# Substitutions in a nanobody against a DUF5615 protein

The target is a DUF5615 domain-containing protein from the Parcubacteria group. Its site spans helices, strands and loops, mixing hydrophobic side chains with charged ones.

Target sequence: MIAIIDEDLPRKLGGSLKKLGWGIKDVRDFGLGGKPDKEIISFAKECKAVLFSSDKDFANISKYPPKDYYGIVILDFPNEVSTDFIMEETERDLVKISPEDFKGNLIIIEPGKIRIRK

Starting nanobody: QVQLVESGGGLVQAGGSLRLSCAASGRTSSINLMAWFRQAPGKEREFVAAVLRSGLIFYADSVKGRFTISRDNAKNTVFLQMNSLKPEDTAVYYCAADTADEPNGPGGLPLYWGQGTQVTVSS

Every structure and outcome here is a computed prediction, with no binding measured. Numbering is sequential along each chain, not by an antibody scheme.

Initially, the binder's CDR2 lies against target Leu32, Phe43 and Glu46, while CDR3 reaches target strand residues Gly23 to Lys25. Binder Leu33, Phe47 and Pro110 gather around target Phe30. Each design is built on, and compared with, the best so far, called the baseline.

## Leu33 to Ile

Carrying Leu33 to Ile, the binder is predicted to bind far worse than the baseline. This CDR1 leucine rests on target Phe30, whereas the variant cannot be placed reliably on the target. Isoleucine branches nearer the backbone and may fit poorly, though no contacts are available to confirm this. Leucine stays.

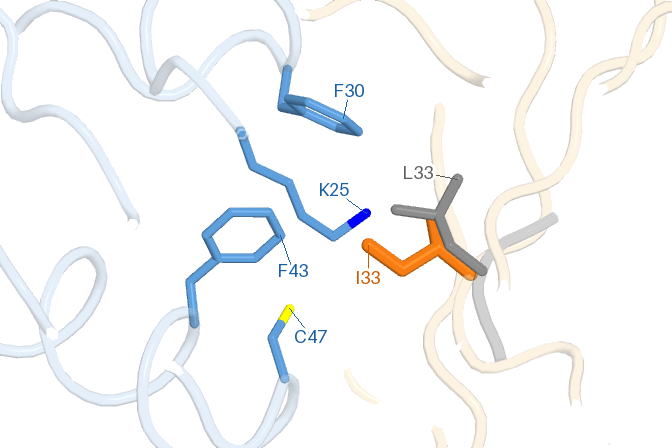
Binder Leu33 to Ile, with the old side chain gray, the new one orange, and target Lys25, Phe30, Phe43 and Cys47 blue. Here and below, any dashes link polar atoms that lie close in one sampled model; the text counts only contacts that most of the models share.

## Ala100 to Arg

The Ala100 to Arg mutant is classified as strongly affinity-reducing in the prediction. This CDR3 alanine only grazes target Ile2, and arginine leaves no dependable model of the complex. A long, positive side chain may be unwelcome near target Lys48. The substitution is dropped.

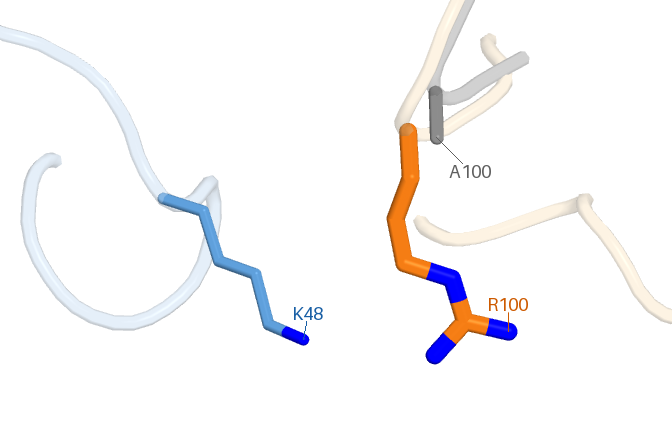
Binder Ala100 to Arg beside target Lys48.

## Leu52 to Phe

Variant Leu52 to Phe is predicted to be strongly affinity-enhancing. In CDR2, leucine lies against target Glu46, while phenylalanine also reaches target Phe43 and Cys47, suggesting that the ring covers this helix more fully.

Elsewhere, binder Asn32 gains a hydrogen bond to the target Glu46 backbone, and binder Leu56 meets target Ser42. CDR3 gives up contacts with target Gly23 and Lys18. This design becomes the baseline.

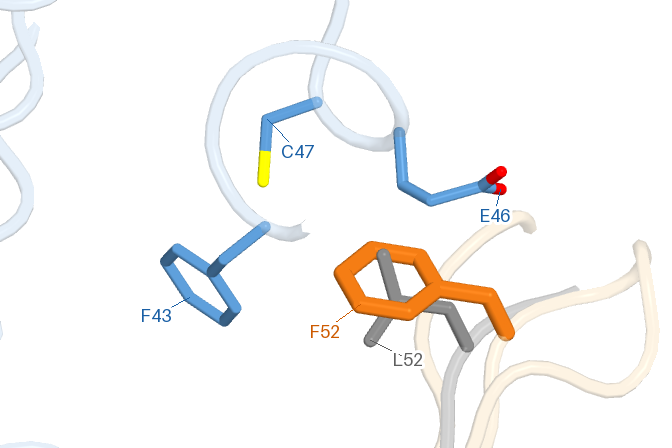
Binder Leu52 to Phe with target Phe43, Glu46 and Cys47.

## Leu33 to Asp and Pro110 to Tyr

Together, Leu33 to Asp and Pro110 to Tyr seem to hurt predicted binding severely. In the baseline, binder Leu33 only brushes target Lys25 and Phe30, while binder Pro110 sits against that phenylalanine. The variant has no trustworthy bound arrangement. Either a charge beside the ring or the loss of proline's rigidity could be responsible, and neither substitution is kept.

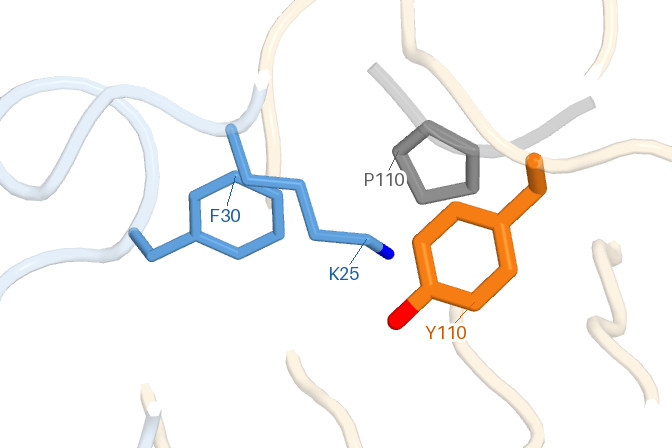
Binder Pro110 to Tyr with target Lys25 and Phe30.

## Gly108 to Asp

For this binder, Gly108 to Asp helps predicted binding. Glycine skims target Ile24, Lys25 and Phe30, whereas aspartate lies against target Lys18 in a salt bridge. Binder Gly107 and Leu109 gain backbone hydrogen bonds with target Ile24, and binder Pro106 meets target Gly21, although binder Leu56 leaves target Ser42. The charge pair plausibly anchors CDR3 along the strand. Asp108 joins the baseline.

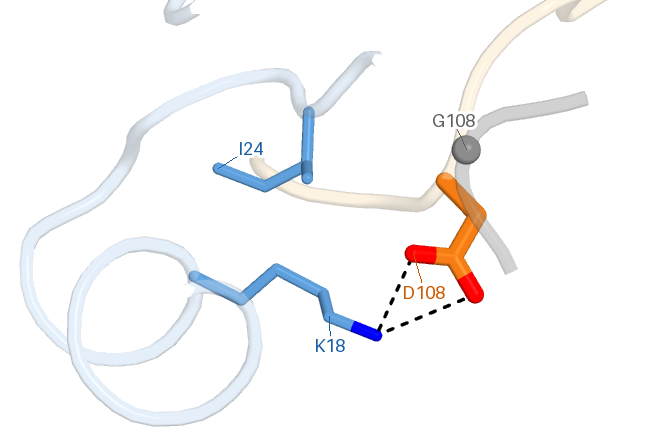
Binder Gly108 to Asp with target Lys18 and Ile24.

## Ala100 to Ile and Leu109 to Ser

With Ala100 to Ile and Leu109 to Ser, the binder is impaired in modelled binding. Position 100 contacts target Lys48 before and after. Binder Leu109 covers target Ile2, Gly23 and Lys25 and bonds to the Ile24 backbone; serine retains only Lys25, to which it hydrogen-bonds. Binder Pro106 also loses target Gly21. Reduced strand contact may explain the decline, but the two effects cannot be separated. Both substitutions are discarded.

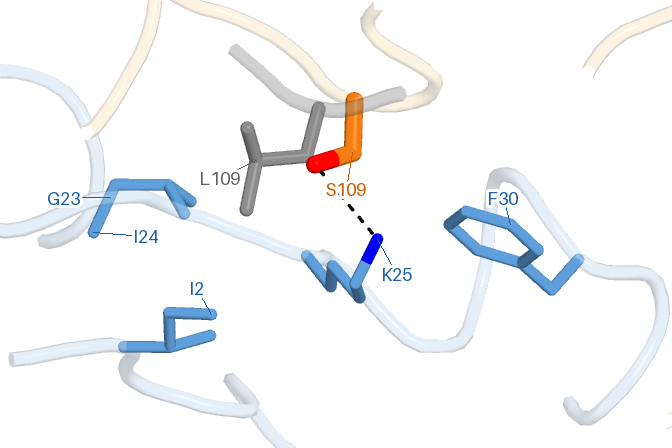
Binder Leu109 to Ser with target Ile2, Gly23, Ile24, Lys25 and Phe30.

## Leu109 to Gly

The Leu109 to Gly mutant is classed as roughly neutral for predicted affinity. Glycine gives up leucine's strand contacts and lightly touches target Asp29 and Phe30. The binder shifts, losing further CDR3 contacts, but its Leu33 now meets target Phe30, its Phe58 meets target Glu39, and its Tyr59 backbone bonds to target Lys35. Binder Lys64 also moves away from the like charge of that lysine. These gains may offset the losses. The baseline keeps leucine.

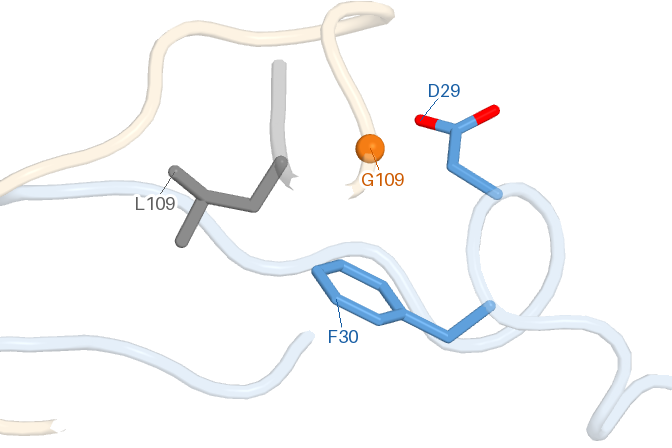
Binder Leu109 to Gly near target Asp29 and Phe30, with the old binder overlaid on the new pose.

## Asp101 to Ile

Variant Asp101 to Ile is computed to be affinity-lowering. The CDR3 aspartate has no consistent target partner, and isoleucine scarcely reaches target Lys48. The losses lie further along the loop: binder Pro106 leaves target Gly21, and binder Gly107 and Leu109 lose their bonds to target Ile24. Aspartate may therefore support the loop's shape, and it is retained.

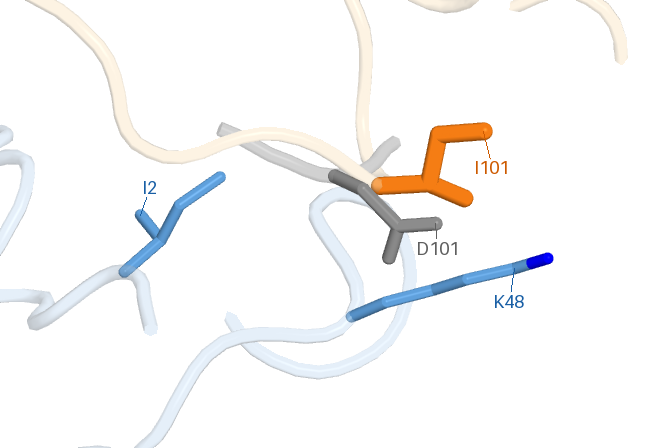
Binder Asp101 to Ile with target Ile2 and Lys48.

## Asp101 to Leu

Asp101 to Leu appears to hurt modelled binding. Neither residue makes a lasting target contact. Binder Leu56 and Asp108 gain contacts with target Ser42 and Ile24, respectively, but the binder's Pro106 contact and Leu109 backbone bond disappear again. Two hydrophobic replacements now suggest that the loop prefers a polar residue here. The baseline stands.

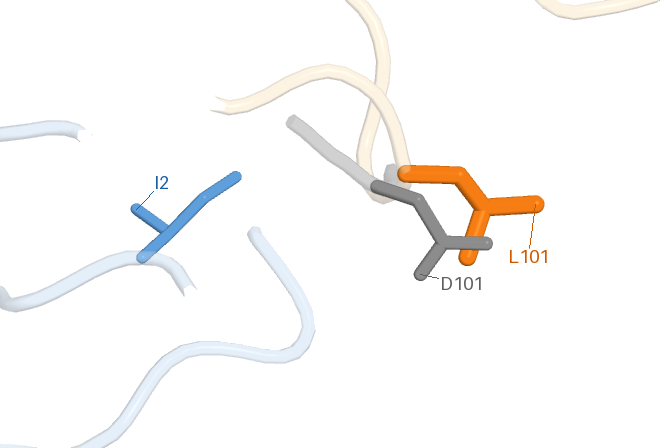
Binder Asp101 to Leu with target Ile2.

## Asn32 to Asp

In this binder, Asn32 to Asp is expected to hinder binding. The CDR1 asparagine hydrogen-bonds to the backbone of target Glu46, which aspartate hardly touches. Aspartate lacks the amide's hydrogen-bond donor and brings negative charge near a glutamate, and either could account for the loss. Asparagine stays.

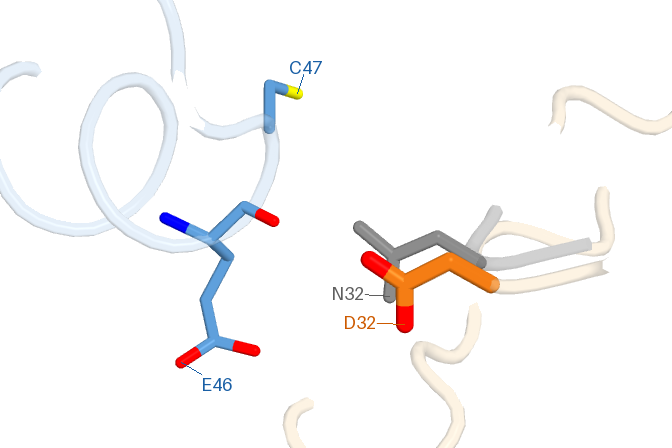
Binder Asn32 to Asp with target Glu46 and Cys47.

## Leu56 to Phe and Gly105 to Tyr

Carrying Leu56 to Phe and Gly105 to Tyr, the binder is improved in predicted binding. At position 56, leucine contacts target Glu46, while phenylalanine spans both Ser42 and Glu46. Position 105 trades a glancing contact with target Gly21 for one with Gly23. Broader helix coverage is a possible explanation, but neither substitution is tested alone. Both enter the baseline.

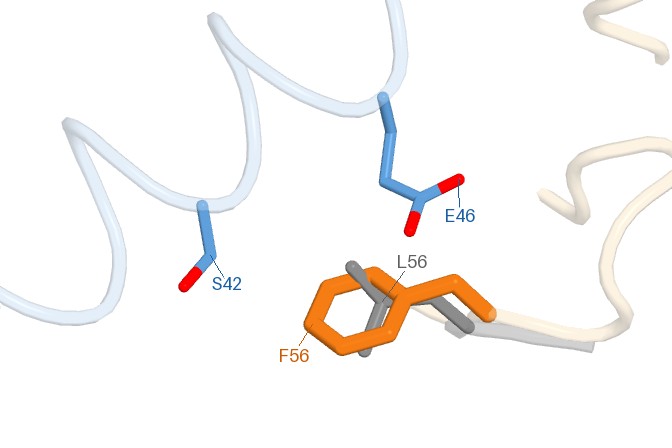
Binder Leu56 to Phe with target Ser42 and Glu46.

## Phe58 to Leu

The prediction classifies the Phe58 to Leu mutant as affinity-enhancing. Both side chains at this CDR2 position rest on target Leu32 and Phe43, so the contacts do not explain the gain. The smaller leucine may simply fit more comfortably. It is carried forward.

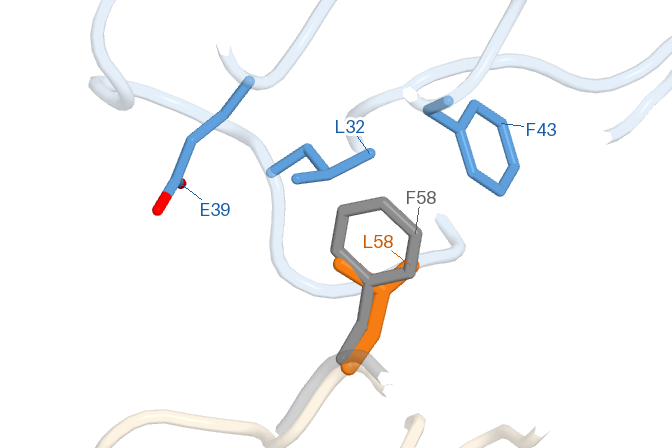
Binder Phe58 to Leu with target Leu32, Glu39 and Phe43.

## Asp108 to Gly and Leu109 to Asn

The variant combining Asp108 to Gly and Leu109 to Asn is modelled as affinity-lowering. Glycine forfeits the salt bridge to target Lys18 for faint contacts with target Met1 and Gly21 to Gly23. Of leucine's partners, asparagine keeps only target Ile2. The binder shifts, and CDR3 also loses contacts with target Lys48 and Gly21 and a backbone bond to Trp22. Removing two neighboring anchors probably loosens the loop, though their shares are unknown. Neither substitution is kept.

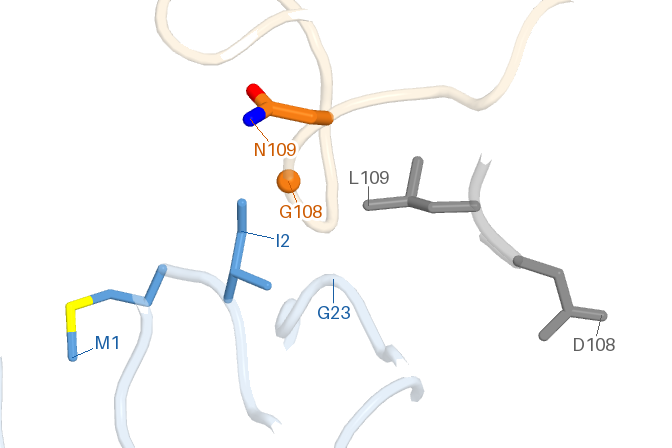
Binder Asp108 to Gly and Leu109 to Asn near target Met1, Ile2 and Gly23, with the old binder overlaid on the new pose.

## Leu109 to Ala

Leu109 to Ala seems to weaken computed binding. Alanine preserves the backbone bond to target Ile24 and contact with Lys25, but loses packing against target Ile2, Gly23 and Ile24. Binder Gly107 loses its bond to target Trp22, and binder Pro110 leaves target Phe30. A short side chain here may be costly unless the binder finds compensating contacts, as it apparently does with glycine. Leucine remains.

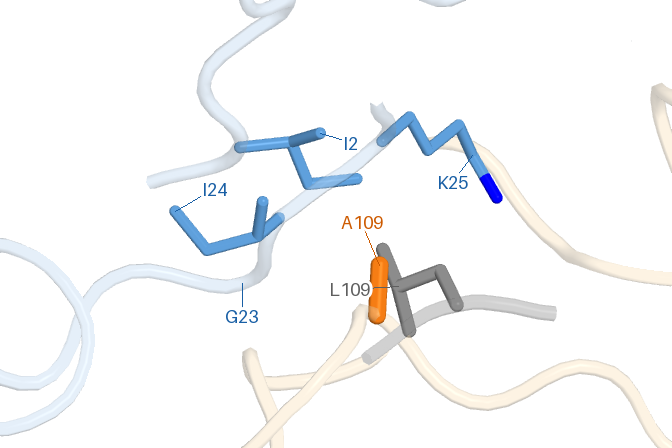
Binder Leu109 to Ala with target Ile2, Gly23, Ile24 and Lys25.

## Leu109 to Tyr

For this binder, Leu109 to Tyr is predicted to be about binding-neutral. Tyrosine no longer packs against target Ile24, but keeps the backbone bond to it and the contacts with target Ile2, Gly23 and Lys25. The ring appears to do much the same job as leucine. The baseline is unchanged.

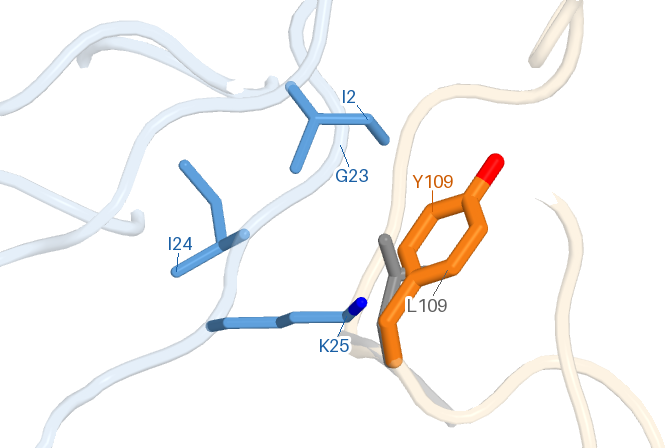
Binder Leu109 to Tyr with target Ile2, Gly23, Ile24 and Lys25.

## The resulting design

The best design carries Leu52 to Phe, Leu56 to Phe, Phe58 to Leu, Gly105 to Tyr and Gly108 to Asp. It is predicted to bind far better than the starting nanobody, and its interface is modelled with confidence.

Final sequence: QVQLVESGGGLVQAGGSLRLSCAASGRTSSINLMAWFRQAPGKEREFVAAVFRSGFILYADSVKGRFTISRDNAKNTVFLQMNSLKPEDTAVYYCAADTADEPNYPGDLPLYWGQGTQVTVSS

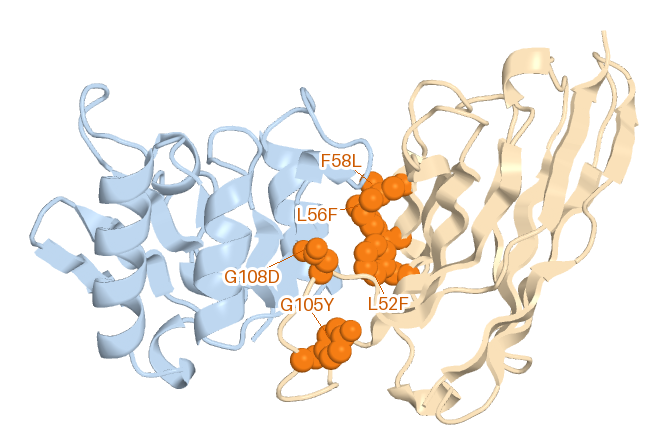
The final complex, with the target pale blue, the binder pale orange and the substituted side chains as orange spheres.

Against the target helix bearing Ser42, Phe43, Glu46 and Cys47, the predictions favor an aromatic ring at binder position 52 and leucine at 58. Phenylalanine at 56 is supported only together with tyrosine at 105. Binder Asn32 and Ser54 supply hydrogen bonds to target Glu46.

Along target Trp22 to Lys25, the predictions favor CDR3 backbone pairing, with a large side chain such as leucine or tyrosine at binder position 109. Acidic binder residues Asp108, Asp98 and Asp61 pair with target Lys18, Lys25 and Lys35, respectively, while binder Phe37, Phe47 and Pro110 give target Phe30 hydrophobic surroundings.

In the binder, the predictions disfavor aspartate at 32, isoleucine at 33, arginine at 100 and alanine at 109. They also disfavor isoleucine or leucine in place of Asp101, a residue that appears to matter even without a steady hold on the target.